An arginine on a β-strand, flanked by an isoleucine and a phenylalanine, was the most distinctive residue of the site on the target, a bacterial peptidyl-prolyl cis-trans isomerase. The binder was a nanobody, numbered here sequentially along its chain. All structures and binding outcomes came from computation rather than experiment.

Target sequence: MTVELYADRVPLTVENFVNLARAGFYDGTTFHRVISGFMAQGGDPTGTGTGGPGYQFGDEFHPSLRHDGAGILSMANAGPGTNGSQFFLTFGPTPHLDNKHSVFGKVTDGMDVLRSIRERDPRDREPGDKIETIEINES

Starting nanobody: QVQLVESGGGLVQAGGSLRLSCAASGIISSNADLAWYRQDPGKQRALVARIYDMGYIKYDDSVKGRFTISRDNAKNTVHLQMNSLKPEDTAVYYCNAFRDYSGDDYWGQGTQVTVSS

In silico complex, binder last:
Amino acid sequence: MTVELYADRVPLTVENFVNLARAGFYDGTTFHRVISGFMAQGGDPTGTGTGGPGYQFGDEFHPSLRHDGAGILSMANAGPGTNGSQFFLTFGPTPHLDNKHSVFGKVTDGMDVLRSIRERDPRDREPGDKIETIEINES
Amino acid sequence: QVQLVESGGGLVQAGGSLRLSCAASGIISSNADLAWYRQDPGKQRALVARIYDMGYIKYDDSVKGRFTISRDNAKNTVHLQMNSLKPEDTAVYYCNAFRDYSGDDYWGQGTQVTVSS
Repeated sequence: MTVELYADRVPLTVENFVNLARAGFYDGTTFHRVISGFMAQGGDPTGTGTGGPGYQFGDEFHPSLRHDGAGILSMANAGPGTNGSQFFLTFGPTPHLDNKHSVFGKVTDGMDVLRSIRERDPRDREPGDKIETIEINES
Repeated sequence: QVQLVESGGGLVQAGGSLRLSCAASGIISSNADLAWYRQDPGKQRALVARIYDMGYIKYDDSVKGRFTISRDNAKNTVHLQMNSLKPEDTAVYYCNAFRDYSGDDYWGQGTQVTVSS
């Protein structure tokens, strides 16, 4: 699965994600909360939804970046200004999340991989599908 | 701490309607998942309906088109409108509130729904 990051439009959010990915923070993490027809959420090293990187940072919205389709990469949060490490990938449009969650990327290849992620409630005992690693390529 | 109290259960004839209510003693704001579960004797609790913190709603297939979940954040309540009731809807119904980001998982004590033929 290949994702484009919008470093020019949302530089702080992309920098956070890239720094965590390069540090191996996301290696072996899981998609702990996956709702069929809505989105897949991950990026928590505990696999529970309660974890993060030990810090929070502010929202970063850009007028051209909307939850307007499948494969949108956006930050999960617990309200305004509570971004950490958790993110989600949409299975379709979620426009009600616009200006509430910071969109910072889009799937450019591997939508079949995204759609294969198993549905999961965070309270399930079995772990979610795993992220082996995230490679960062700058062009 | 949040306490959940269900009300509105009871005995109703098949084809009838009930409205279940769940009141919370603390703030269960829009950032919590709110749900109704049911438990049949000798079985595990099963999801009936859930309204997610992001506004997505999920129903069990057996209740689609008959049951409607709704929330009132101002009153800290969640409701289940149960129409076209069938005898197989007979169960104890539980209210659940869950916050993904904190792991908080609150349950009510349950309310009995009995649907007679």

In the starting model, binder residues D33, D53 and D100 formed salt bridges with that arginine, target R33. CDR2 covered the target's hydrophobic I35, F38 and L97, while CDR3 reached its loop residues A78, P122 and R123.

## Variant 1

D100F lowered predicted affinity relative to the starting design. The aspartate had paired with target R33 and hydrogen-bonded to target Q41, and a phenyl ring can do neither. That loss was a plausible cause, although the variant could not be placed reliably on the target.

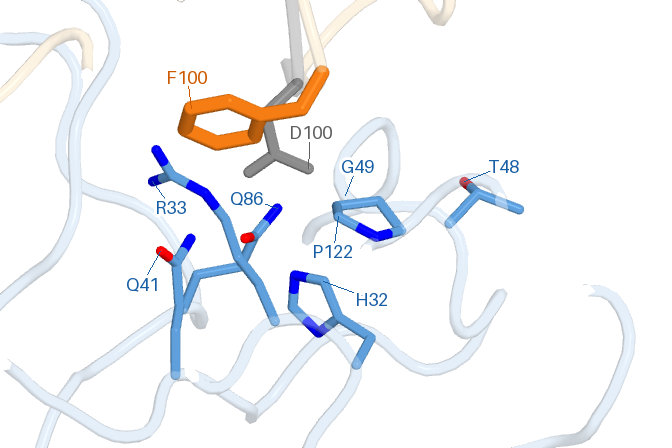
D100F, with the old side chain in gray, the new one in orange, and target residues including R33 and Q41 in blue. Each close-up shows one of several predicted models, with close polar atoms joined by dashes; the text goes by what most predictions agree on, which may be fewer bonds.

## Variant 2

With R50H, Y52R and G103S, predicted affinity fell. Binder R50 had formed a salt bridge with target D121, Y52 had rested on target I35, and G103 had only grazed target T50. No dependable complex emerged, but the edits probably removed an ion pair and brought charge to a hydrophobic surface.

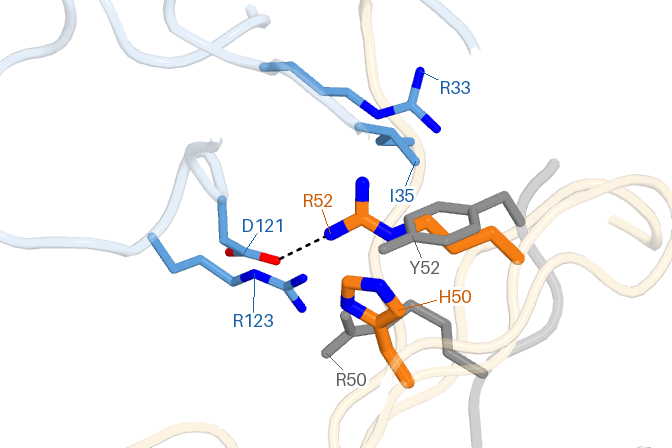
Y52R and R50H beside target R33, I35, D121 and R123.

## Variant 3

R50K, K58L and S102W together reduced predicted affinity. Binder R50 and K58 had paired with target D121 and E119, respectively, while S102 had scarcely reached target T50. Leucine cannot keep a salt bridge, and tryptophan adds considerable bulk, but the uncertain pose left the cause unresolved.

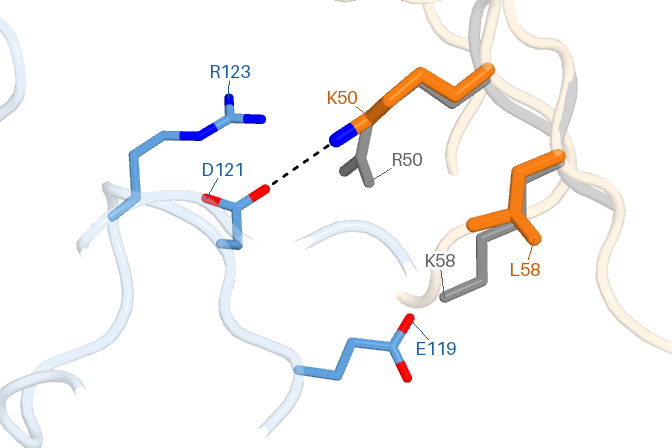
R50K and K58L with target E119, D121 and R123.

## Variant 4

After Y56L and N96W, predicted affinity dropped. Binder Y56 had lain against target I35 and F38 and hydrogen-bonded to the backbone of target S36; binder N96 had hydrogen-bonded to target R123. The new contacts were unclear, and losing either the aromatic face or the small polar partner could have mattered.

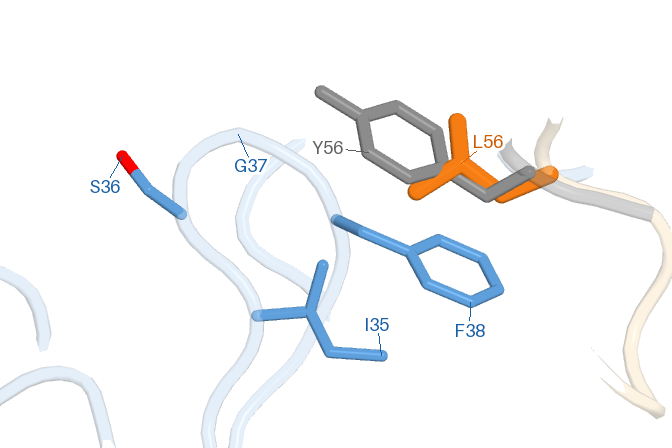
Y56L near target I35, S36, G37 and F38.

## Variant 5

The pair N96E and F98E weakened predicted binding. Both original residues had contacted target R123, and the F98 ring had also covered target P122. Acids might seem suited to an arginine, yet no convincing arrangement was found, suggesting that added charge could not replace the original packing and hydrogen bond.

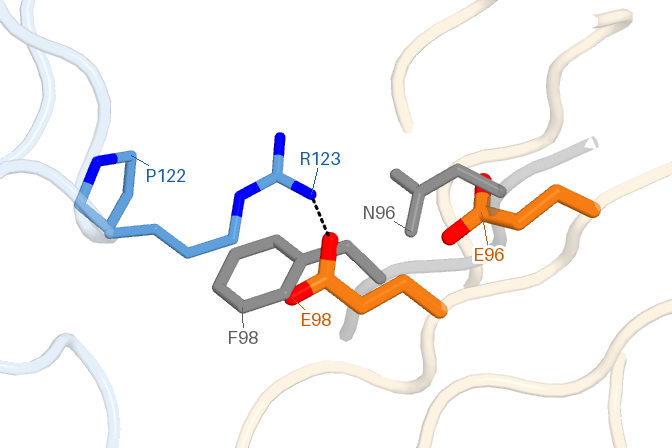
F98E and N96E alongside target P122 and R123.

## Variant 6

Y56H with F98V brought a fall in predicted affinity. The edits shrank the binder's aromatic side chains over target I35 and F38 and over target P122 and R123. Less buried surface was a reasonable explanation, though no trustworthy pose confirmed it.

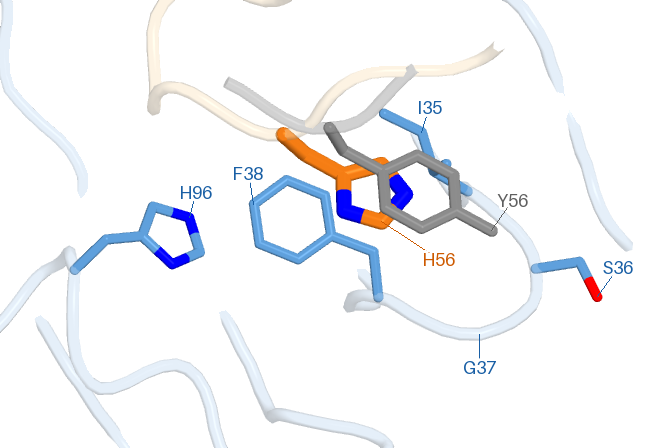
Y56H with target I35, S36, G37, F38 and H96.

## Variant 7

D100Y left predicted affinity about level, and the starting design remained the running best. Tyrosine gave up the salt bridge to target R33 and the bond to target Q41, but hydrogen-bonded to R33 and packed against both it and target P122. Binder Y56 also gained contact with target G37. Since phenylalanine had fared worse, the hydroxyl's hydrogen bond probably made the ring tolerable.

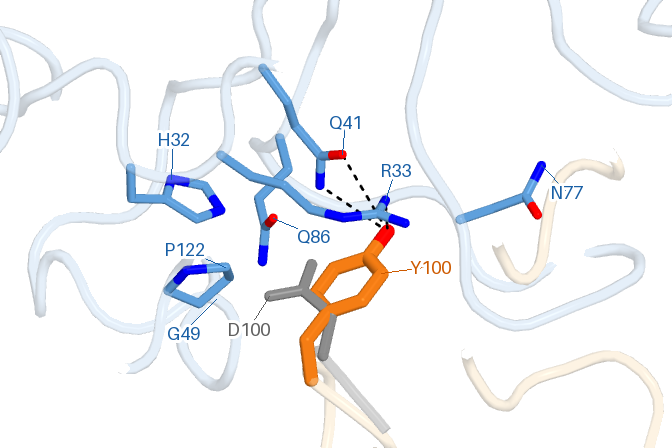
D100Y among target residues including R33, Q41 and P122.

## Variant 8

On its own, D33G decreased predicted affinity. Glycine removed the CDR1 carboxylate that had paired with target R33, and the binding mode became uncertain. The lost salt bridge was a likely cause, though greater backbone flexibility could have contributed.

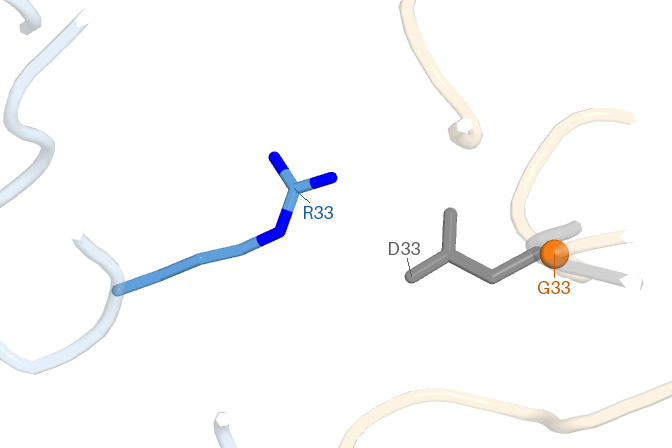
Binder edit D33G beside target R33.

## Variant 9

Combining D33W, F98N and Y101L lowered predicted affinity. The original residues had supplied, respectively, a salt bridge to target R33, packing against target P122 and R123, and contact with target A78. With all three changed and no reliable pose, their effects could not be separated.

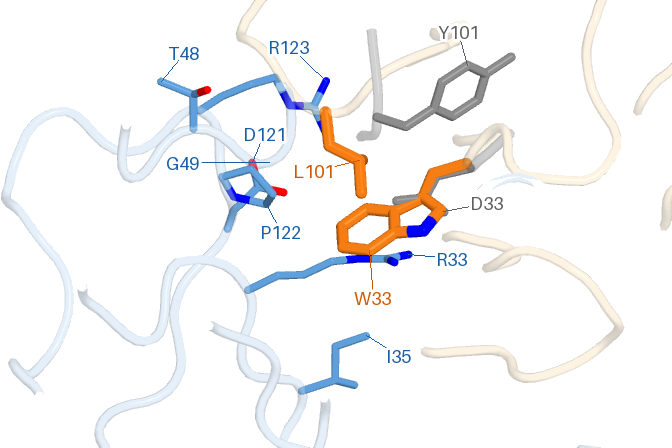
Y101L and D33W, laid onto the earlier design's pose, with target residues including R33, I35 and G49.

## Variant 10

With M54E, Y56F and F98Y, predicted affinity rose, and all three edits entered the running best. Binder E54 kept methionine's packing against target F38 and L97 and the backbone hydrogen bond to target H96. It added a salt bridge to target R33, while binder D53 lost its own. Glutamate's methylene groups apparently preserved the hydrophobic contact while carrying a charge to the arginine.

Binder F56 lost the hydrogen bond to target S36 but covered target G37 as well as I35 and F38. Binder Y98 stayed against target P122 and R123, and binder N31 gained packing against target A78. No single edit could be credited.

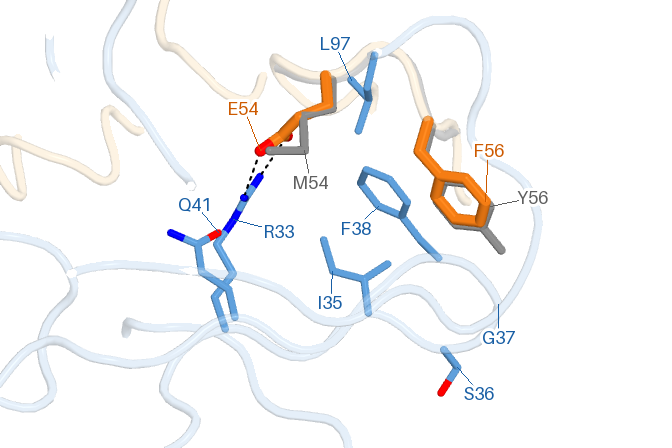
M54E and Y56F with target residues including R33, I35, F38 and L97.

## Variant 11

N31H and E54D took predicted affinity below that of the new running best. Binder N31 had packed against target A78 and hydrogen-bonded to its backbone, whereas histidine merely brushed target N77 and G79. Binder D54 touched target F38 and H96 but lost the R33 salt bridge, the L97 contact and the backbone hydrogen bond. Aspartate was perhaps too short, although either edit could have caused the decline.

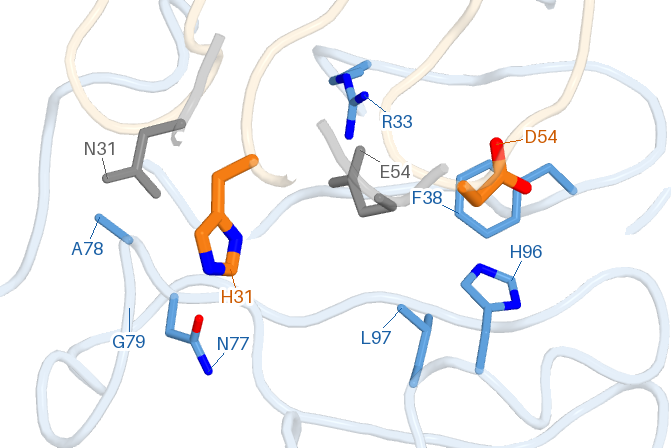
E54D and N31H with target residues including R33, F38, A78 and L97.

## Variant 12

Under D33Y, F56H and Y98Q, predicted affinity fell steeply. The edits removed an acid facing target R33, put a more polar ring where phenylalanine had covered target I35, G37 and F38, and took away the ring over target P122 and R123. The losses may have compounded, but no credible complex was available to show how.

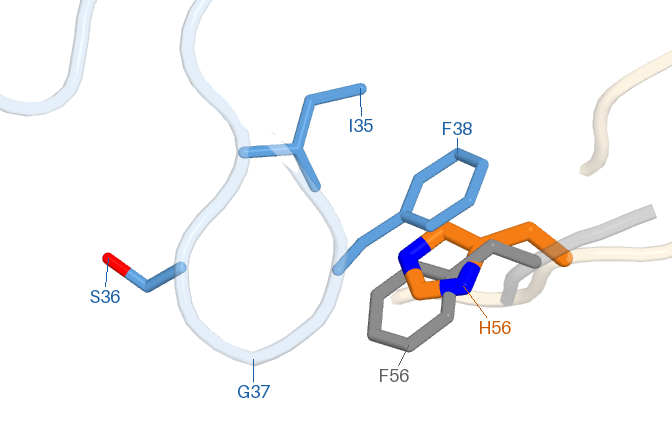
F56H, superimposed on the earlier design's pose, with target I35, S36, G37 and F38.

## Variant 13

A32S and Y101F raised predicted affinity and were carried forward. Binder position 32 made no lasting target contact before or after. In the running best, Y101 had packed against target N77, A78 and Q86 and hydrogen-bonded to the N77 backbone. Phenylalanine lost that bond but extended the packing to target A76, and its backbone bonded to that of target G49. Binder D100 also regained the salt bridge to target R33 seen at the start. Removing the hydroxyl may have let CDR3 settle better, though an indirect effect of S32 remained possible.

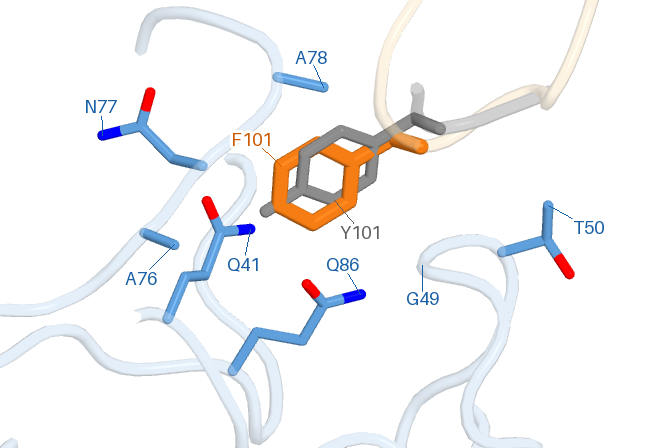
Y101F among target residues including G49, A76, N77, A78 and Q86.

## Variant 14

N31I, Y98F and F101L produced a decline in predicted affinity. Binder I31 lost the hold on target A78, and L101 kept target N77 and A78 but lost A76, Q86 and the G49 bond. Binder F98 retained the tyrosine's contacts, while D100 exchanged its salt bridge to target R33 for a hydrogen bond to target H32. The contacts pointed toward binder positions 31 and 101 without isolating either.

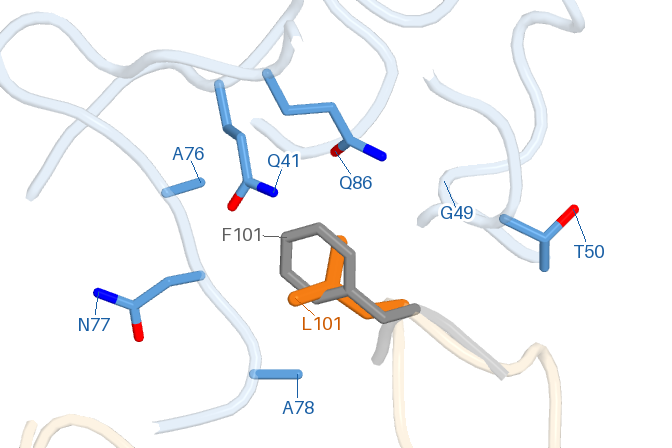
F101L with target residues including G49, A76, N77, A78 and Q86.

## Variant 15

Y98S together with D100N cut predicted affinity sharply. Serine lacked the ring that had covered target P122 and R123, and asparagine lacked the charge that had paired with target R33. The variant's placement was too uncertain to show which change mattered more.

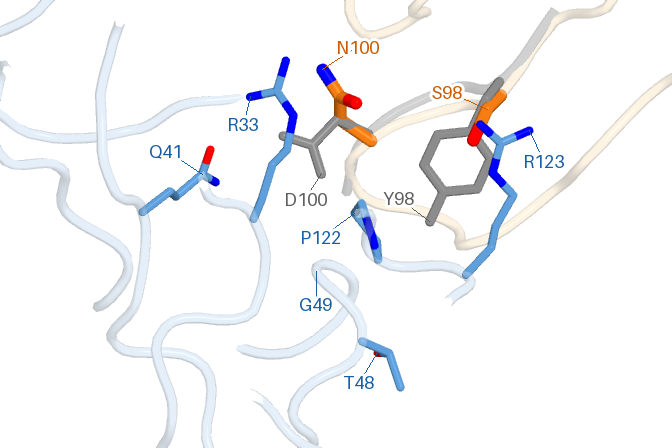
D100N and Y98S near target residues including R33, Q41, P122 and R123.

## Variant 16

The single edit D100Q gave a large rise in predicted affinity and was kept. Glutamine replaced the salt bridge to target R33 with a hydrogen bond, packed against that arginine, and preserved the bond to target Q41. Binder F101 lost its contact with target A76. With binder D33 and E54 already pairing with R33, a longer, neutral hydrogen-bonding side chain may have fitted better than another acid. Asparagine might have lacked the reach, but it had been tried only alongside Y98S.

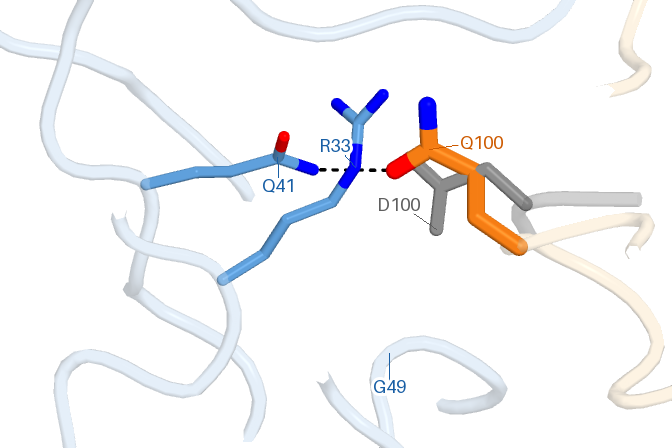
D100Q beside target R33, Q41 and G49.

## The final design

Variant 16 was the overall best, with predicted affinity far above that of the starting design. It carried A32S, M54E, Y56F, F98Y, D100Q and Y101F.

Final nanobody: QVQLVESGGGLVQAGGSLRLSCAASGIISSNSDLAWYRQDPGKQRALVARIYDEGFIKYDDSVKGRFTISRDNAKNTVHLQMNSLKPEDTAVYYCNAYRQFSGDDYWGQGTQVTVSS

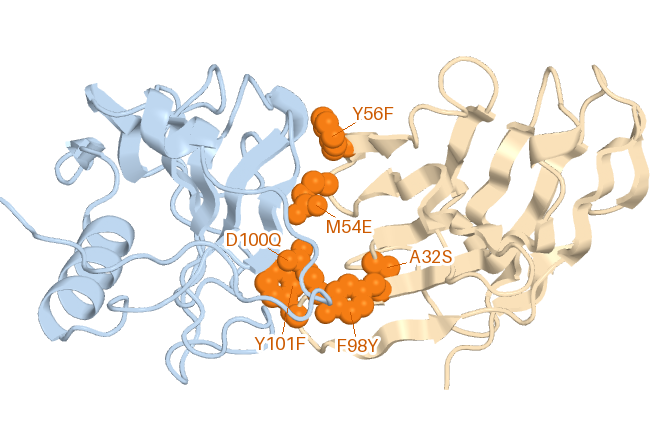
The whole final complex, with the target in pale blue, the binder in pale orange, and side chains differing from the start as orange spheres.

The predictions favored a binder that surrounded target R33 with aspartate at position 33, glutamate at 54 and glutamine at 100. Around that polar center they favored aromatic rings: F56 over target I35, G37 and F38, tyrosine or possibly phenylalanine at 98 over target P122 and R123, and F101 against target N77, A78 and Q86. The best model also retained binder N31 against target A78, binder R50 and K58 opposite target D121 and E119, and binder N96 and D105 beside target R123.

The clearest things to avoid were glycine at binder position 33 and a ring without a hydrogen-bonding group at 100. On the less direct evidence of combined edits, the predictions also disfavored smaller side chains at 56, 98 and 101, a shorter acid at 54, and the replacements tried for binder N31, R50, Y52, K58 and N96.